Target, a bacterial DUF4325 domain-containing protein: MAVLPMLKINIKKEFREDYLSRAAGEKLRSKILEARQRGERVELDFSGVTIASVSFFDEGIAKLAEQGWTKKKFEESVHLKDLQARDKILLQEICENRGLV

Starting antibody Fv (chains H: and L:, each numbered sequentially; unprefixed residues are the target's): VH: EVQLQQFGAELVKPGASVKISCKASGYTFTNYLMDWVKQSHGKSLEWIGDILTEDDDMVYNQKFKGKATLTVDKSSSTAYMELRSLTSEDTAIYYCARSRLLKFVHWGQGTSVTVSS VL: DIVMTQSPSSLSVSAGEKVTMSCKSSQSLNLGSSGNPPVAWYQQKPGQPPKLLISGATKRASGVPDRFTGSGSGTDFTLTISSVQAEDLAVYYCQNADVLPRTFGAGTKLELK

Computed backbone of the complex, before any changes:
Amino acid sequence: MAVLPMLKINIKKEFREDYLSRAAGEKLRSKILEARQRGERVELDFSGVTIASVSFFDEGIAKLAEQGWTKKKFEESVHLKDLQARDKILLQEICENRGLV
Amino acid sequence: EVQLQQFGAELVKPGASVKISCKASGYTFTNYLMDWVKQSHGKSLEWIGDILTEDDDMVYNQKFKGKATLTVDKSSSTAYMELRSLTSEDTAIYYCARSRLLKFVHWGQGTSVTVSS
Amino acid sequence: DIVMTQSPSSLSVSAGEKVTMSCKSSQSLNLGSSGNPPVAWYQQKPGQPPKLLISGATKRASGVPDRFTGSGSGTDFTLTISSVQAEDLAVYYCQNADVLPRTFGAGTKLELK
Repeated sequence: MAVLPMLKINIKKEFREDYLSRAAGEKLRSKILEARQRGERVELDFSGVTIASVSFFDEGIAKLAEQGWTKKKFEESVHLKDLQARDKILLQEICENRGLV
Repeated sequence: EVQLQQFGAELVKPGASVKISCKASGYTFTNYLMDWVKQSHGKSLEWIGDILTEDDDMVYNQKFKGKATLTVDKSSSTAYMELRSLTSEDTAIYYCARSRLLKFVHWGQGTSVTVSS
Repeated sequence: DIVMTQSPSSLSVSAGEKVTMSCKSSQSLNLGSSGNPPVAWYQQKPGQPPKLLISGATKRASGVPDRFTGSGSGTDFTLTISSVQAEDLAVYYCQNADVLPRTFGAGTKLELK
């Protein structure tokens, strides 16, 4: 079992005050895809993010389904650090809506 | 069928508190957020806050912090909202609602709270 | 907070007429690739709770008649009723369904002449 290198992204630091938008989500998705292409796993650190948005999660994560990603591939490729329980529920609803299953 | 049951009307005096209930049925209560919405006569709808029924994790609209307290009883699938230090500005219909994707899919019938001296 | 501004505050029309009502958000709710803007519309008939009518700015909820059409993008959203029926007498609210706090417009009251 190989251990892939880990790219760490602090959401609040990376996106500052823009972490609620689709534009921020698009940038996040691009970073995830680029890291995967390099053979890296990604840690998304949600420390300091109190309220996540439909736009950010849909564009940044759930739209990975458009690249053929499944829930299994997502979980193997991405670690979600410090995501609040309410945001986990929202993200799951958004992923279900997009077919990232 | 998802149902959110609210009761009646409450007539209360200024300065008192009231606790209103919302009994859920037709779904797994602990899998969803429960939201509360205020509608004052002649005014729009205002979101009060929500509670994650499994963990008792609450988020309040800043406008209602200190006014409203949200709780649940998982064994009876019932959500509660307590309003304290009532004034005439608290006279309204209060709805519970179940949300999905931040929109309100199911609504209770509302509880009318009237604050009068 | 995202402010949702509805206009007009009321409409008075005859049955069978087409009505259009507006909802404007204080910031864009439609960014990036095509998708369903996170805007909801509710219908509230006298003495009843609100009922979800439109989600994603354009998608009718289950059981909502075809005469109801949602549209718009960016900051400008509309609800259109192509041929008003007597049972459509209600107040219509739009809602920011994107971020917290959840915010509603002040409503457009539809009255029949």

All structures and outcomes here are computed predictions, with no experiment to confirm them.

## Candidate 1

Problem: H:L101 lies against E93, I94 and N97, its backbone hydrogen bonding to E93. L:L100 has no steady contact. Does H:L101D + L:L100A improve predicted binding?

Solution: No, it makes it far worse. No reliable pose emerges. An aspartate beside E93 may be repelled, though either mutation could be responsible.

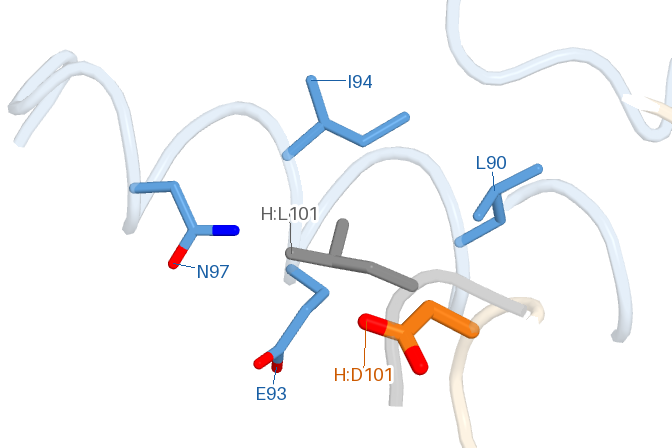
H:L101D near L90, E93, I94 and N97, with the old side chain gray, the new one orange and the target blue. These views use one predicted model apiece and draw its polar contacts as dashes; a bond that most other predictions lack is treated as absent in the text.

## Candidate 2

Problem: H:L102 rests on V54 and L90, H:D55 grazes A85, and L:G32 grazes R22 and E26. Does H:D55N + H:L102I + L:G32P make the binder stickier in the model?

Solution: No, less sticky. H:I102 adds contact with E93, but neighboring H:L101 loses its hold on E93 and I94, and L:P32 has no steady partner. Disturbing CDR-H3 may be the cost.

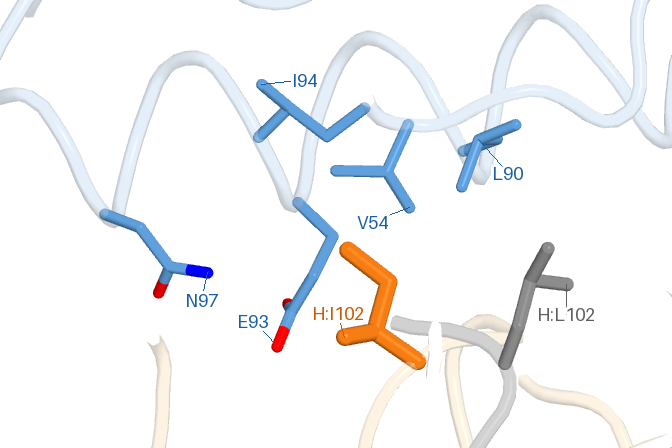
H:L102I with V54, L90, E93, I94 and N97.

## Candidate 3

Problem: L:S33 hydrogen bonds to E26, E59 and K63. L:G32 brushes R22 and E26, and L:A97 brushes V54. How should L:G32W + L:S33N + L:A97K rank against the running best in predicted binding?

Solution: Far below it. The model finds no convincing pose. Three larger side chains may crowd the interface and break the serine's bonds.

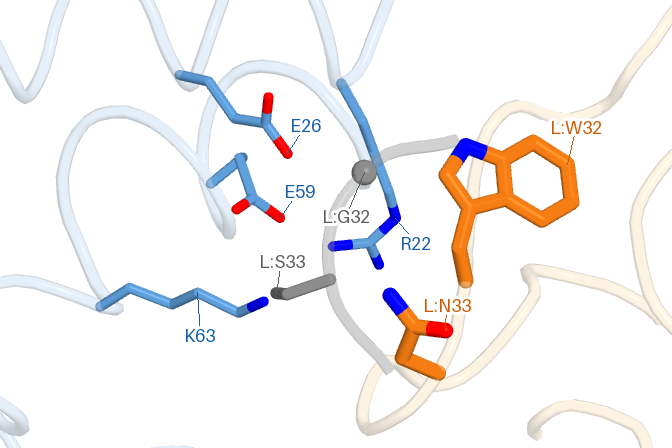
L:G32W + L:S33N laid onto the earlier pose, with R22, E26, E59 and K63.

## Candidate 4

Problem: H:D50, in CDR-H2, forms a salt bridge with R86, while L:N36 skims R22. Does H:D50Y + L:N36Q improve predicted binding?

Solution: No, it makes it much worse, and the pose becomes uncertain. Losing the charge that pairs with R86 is the likelier cause.

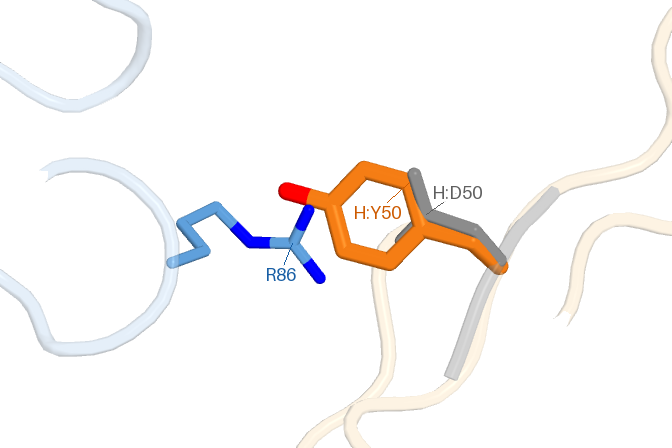
H:D50Y laid onto the earlier pose, with R86.

## Candidate 5

Problem: H:D50 still pairs with R86. Does H:D50S alone make the binder stickier in the model?

Solution: No, far less sticky, again without a dependable pose. A small, neutral residue is enough to cause the drop, which points to the missing salt bridge rather than added bulk.

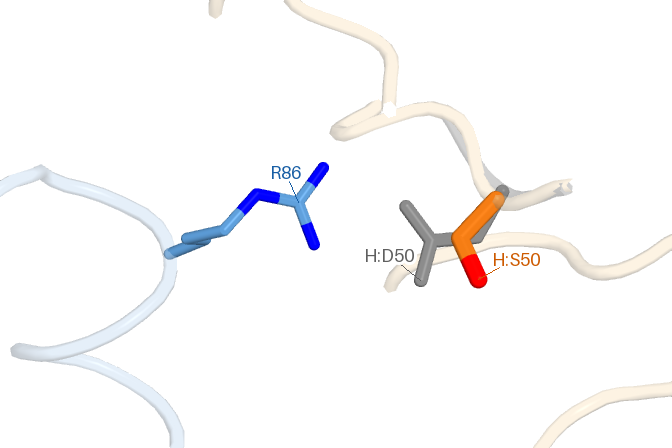
H:D50S laid onto the earlier pose, with R86.

## Candidate 6

Problem: L:S34, in CDR-L1, lightly touches K63 and R98. How should L:S34D rank against the running best in predicted binding?

Solution: About level with it. The aspartate forms a salt bridge with R98 but also approaches D58, so attraction and repulsion may cancel. The starting design remains the running best.

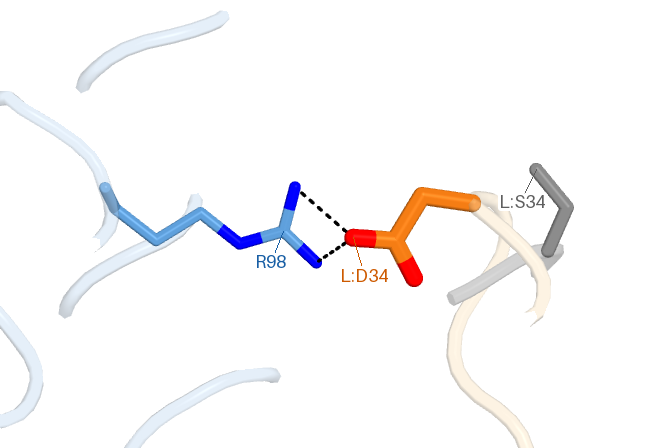
L:S34D with R98.

## Candidate 7

Problem: H:L102 sits on V54 and L90, H:K103 has no steady contact, and L:G32 grazes R22 and E26. Does H:L102H + H:K103T + L:G32S improve predicted binding?

Solution: Yes, and all three carry forward. H:H102 keeps both contacts and adds A52. H:T103 stays clear of the target, and L:S32 brushes R22, E59 and K63. The histidine ring may cover this nonpolar patch better, though its contribution is not isolated.

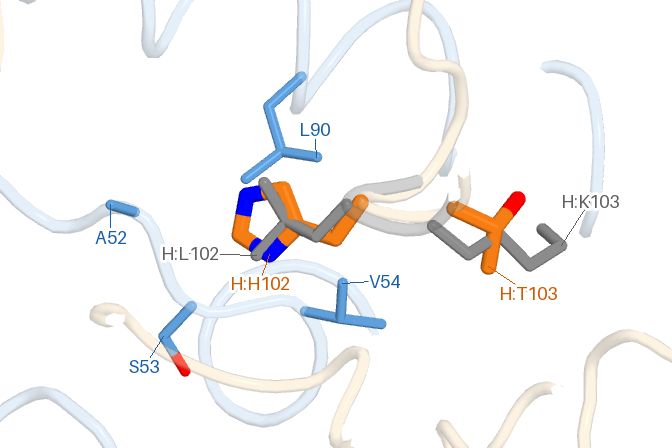
H:L102H + H:K103T with A52, S53, V54 and L90.

## Candidate 8

Problem: H:L101 contacts E93, I94 and N97, and L:L31 now leans on V54 and S55. Does H:L101A + L:L31A make the binder stickier in the model?

Solution: Yes, stickier, and both are kept. H:A101 retains only the backbone bond to E93, and L:A31 just skims R22. Meanwhile H:R100 gains hydrogen bonds to N97 and the backbone of E93. Trimming the leucines may let CDR-H3 settle, with alanine avoiding the charge that aspartate brought to H:101.

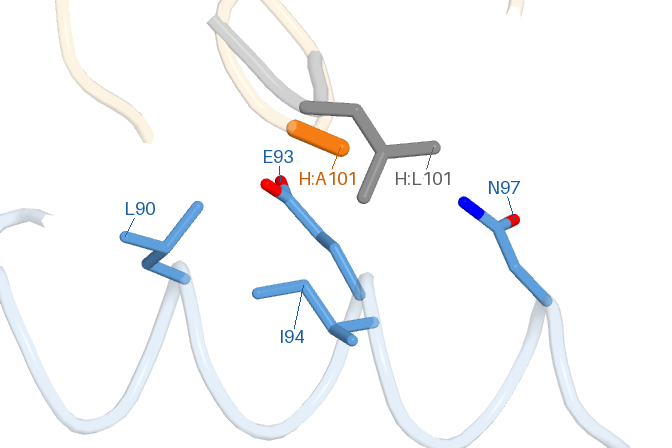
H:L101A with L90, E93, I94 and N97.

## Candidate 9

Problem: H:L52, in CDR-H2, rests against A85. How should H:L52V rank against the running best in predicted binding?

Solution: Above it, so it becomes the running best. Valine lies against R86 instead. Its shorter, branched side chain probably fits better beside the arginine that H:D50 holds.

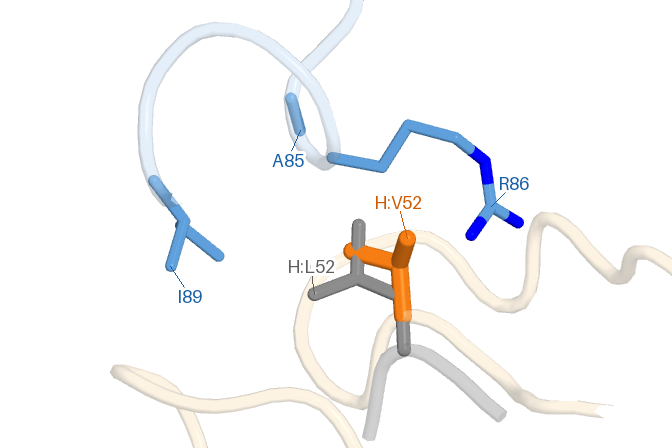
H:L52V with A85, R86 and I89.

## Candidate 10

Problem: L:N30 bonds to R22 through its backbone, L:S34 now hydrogen bonds to E66 and R98, and L:V39 has no steady contact. Does L:N30L + L:S34D + L:V39L improve predicted binding?

Solution: No, it makes it worse. L:L30 keeps the backbone bond and L:L39 stays off the target, while L:D34 loses the serine's bonds and sits near negatively charged E66. That exchange may hurt in this setting, but the leucines could also distort the loop.

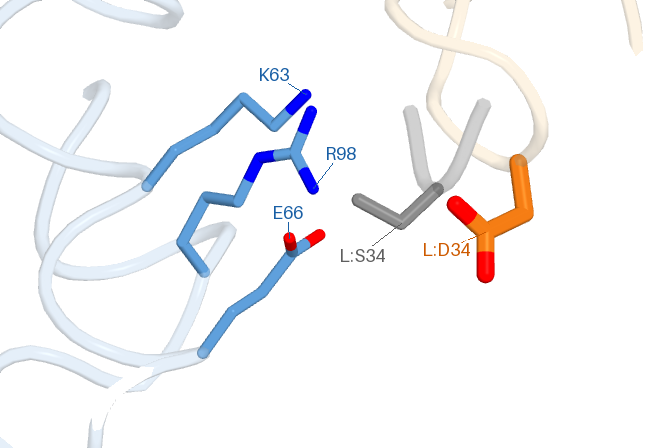
L:S34D with K63, E66 and R98.

## Candidate 11

Problem: H:V52 lies against R86, H:Y32 grazes I89 and E93, and H:D55 grazes A85. Does H:Y32F + H:V52Y + H:D55N make the binder stickier in the model?

Solution: No, less sticky. H:Y52 contacts A85 and I89 instead, while the other two remain marginal. H:D57 loses its backbone bond to R86, L:R102 comes near R86's like charge, and L:S32 loses K63 and R98. The bulky tyrosine may shift the fit.

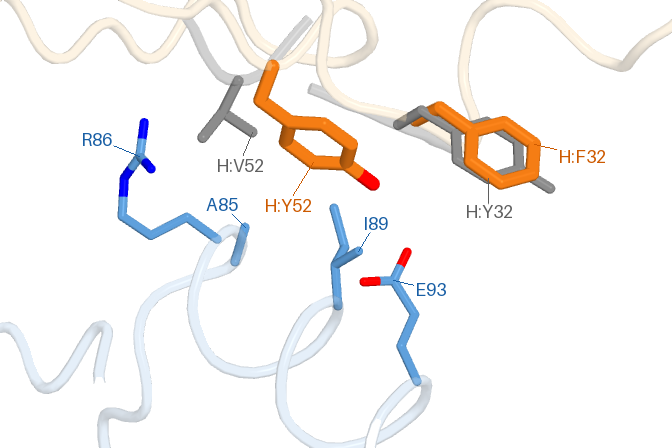
H:V52Y + H:Y32F with A85, R86, I89 and E93.

## Candidate 12

Problem: H:V59 touches R86, and H:H102 covers A52, V54 and L90. L:D98, in CDR-L3, hydrogen bonds to V54 and S55. How should H:V59L + H:H102Y + L:D98T rank against the running best in predicted binding?

Solution: Far below it. Both heavy-chain positions keep their partners, but L:T98 retains only the backbone-to-backbone bond with V54. H:R100, L:N30 and L:S32 also lose contacts. Losing the carboxylate, well suited to accepting hydrogen bonds from V54 and S55, is a plausible cause.

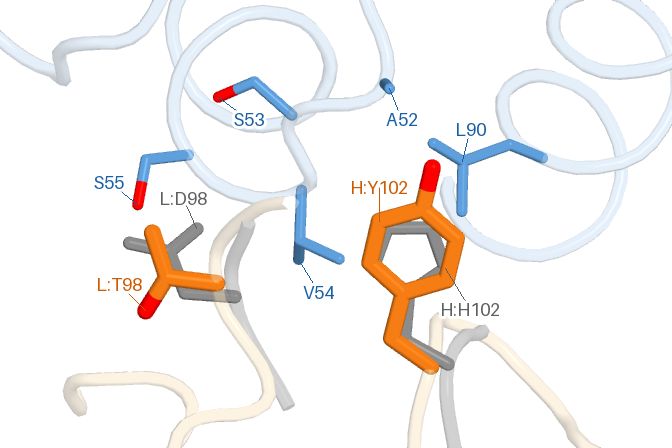
H:H102Y + L:D98T with A52, S53, V54, S55 and L90.

## Candidate 13

Problem: H:S99 skims E93. L:S32 touches K63 and bonds to R98, and L:S34 bonds to E66 and R98. Does H:S99N + L:S32G + L:S34D improve predicted binding?

Solution: Yes, and all three carry forward. H:N99 still skims E93, L:G32 only brushes R22, and L:D34 sits near E66. H:D57 loses its backbone bond to R86, and L:R102 approaches that arginine. These contacts do not explain the gain. L:S34D has now appeared in level, worse and better candidates, so its effect may depend on its neighbors.

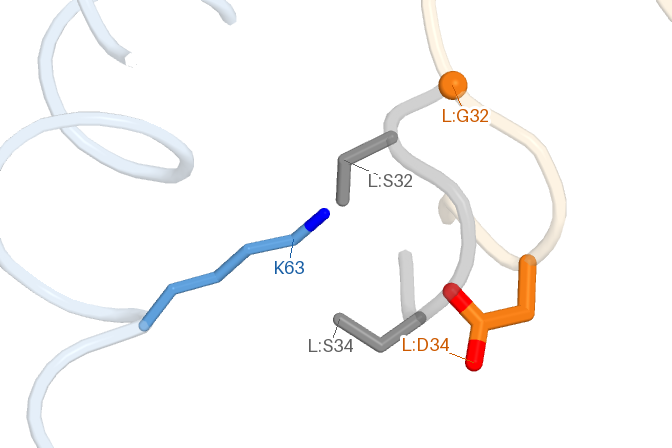
L:S34D + L:S32G with K63, the old binder laid onto the new pose.

## Candidate 14

Problem: H:D50 pairs with R86, H:N31 grazes I89 and E93, and L:N36 grazes R22 and R98. Does H:N31A + H:D50Q + L:N36K make the binder stickier in the model?

Solution: No, far less sticky. H:Q50 still hydrogen bonds to R86, and the other two keep only faint contact. Alongside the serine and tyrosine results, this suggests that a neutral hydrogen bond cannot replace the salt bridge.

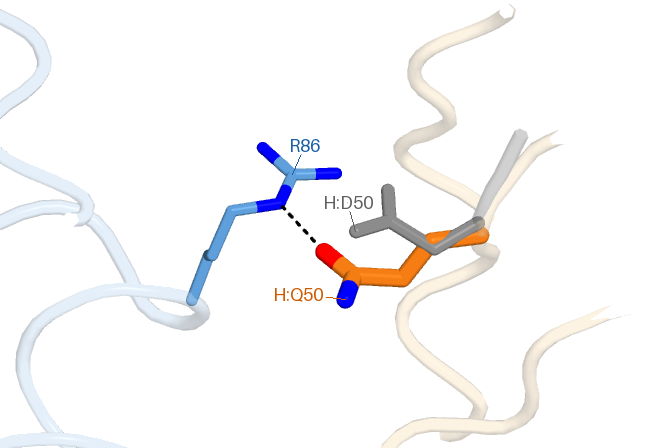
H:D50Q with R86.

## Candidate 15

Problem: H:L33, in CDR-H1, lies against R86 and I89. L:P38 rests on V54, and L:G35 has no steady contact. How should H:L33G + L:G35A + L:P38D rank against the running best in predicted binding?

Solution: Far below it. L:D38 keeps V54 and gains a salt bridge with R22 and a hydrogen bond to S55, but neither H:G33 nor L:A35 holds the target. Losing leucine's packing and proline's rigidity may outweigh the new bonds.

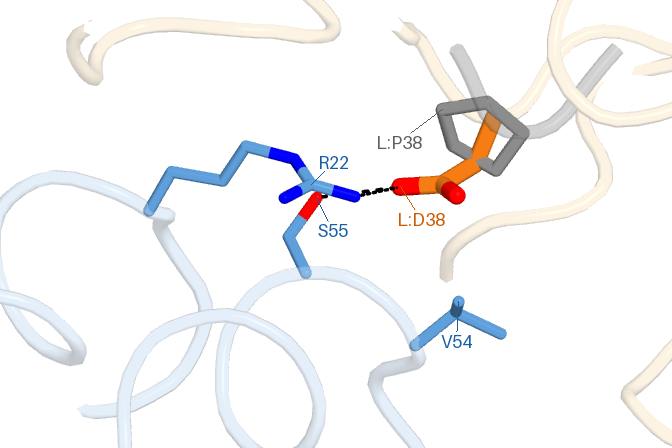
L:P38D with R22, V54 and S55.

## What the predictions favor

The best design overall is candidate 13, predicted to bind far better than the start: VH: EVQLQQFGAELVKPGASVKISCKASGYTFTNYLMDWVKQSHGKSLEWIGDIVTEDDDMVYNQKFKGKATLTVDKSSSTAYMELRSLTSEDTAIYYCARNRAHTFVHWGQGTSVTVSS VL: DIVMTQSPSSLSVSAGEKVTMSCKSSQSLNAGSDGNPPVAWYQQKPGQPPKLLISGATKRASGVPDRFTGSGSGTDFTLTISSVQAEDLAVYYCQNADVLPRTFGAGTKLELK

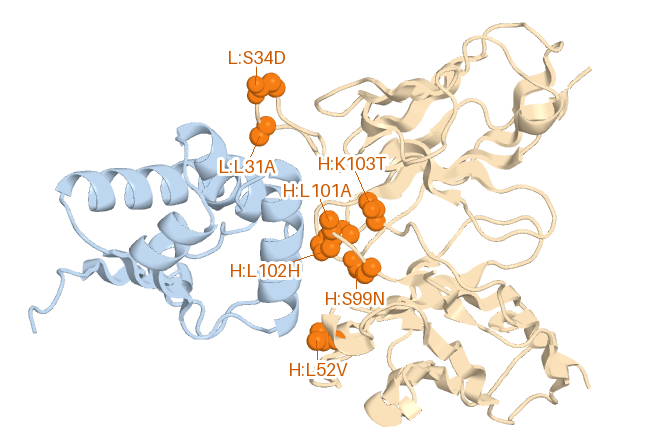
The final complex, with the target pale blue, the binder pale orange and side chains that differ from the start as orange spheres.

The predictions favor a binder that surrounds R86 with negative charge and moderate nonpolar side chains. Aspartate at H:50 has the strongest support, with H:D57 adding a second salt bridge and H:L33, H:V52 and H:V59 packing around the arginine.

On the helix bearing E93, E96 and N97, they favor arginine at H:100 beside a small, neutral H:101. Around A52 to S55, they favor histidine at H:102 and a hydrogen-bonding aspartate at L:98, with L:P38, L:V99 and L:L100 packing nearby. These preferences are less certain, resting on combined mutations or on contacts alone.

Avoid neutralizing H:50, and be wary of acid at H:101, bulk at H:52 or L:32, and stripping H:33 or L:98 of their contacts. A new salt bridge from CDR-L1 does not by itself mean better predicted binding.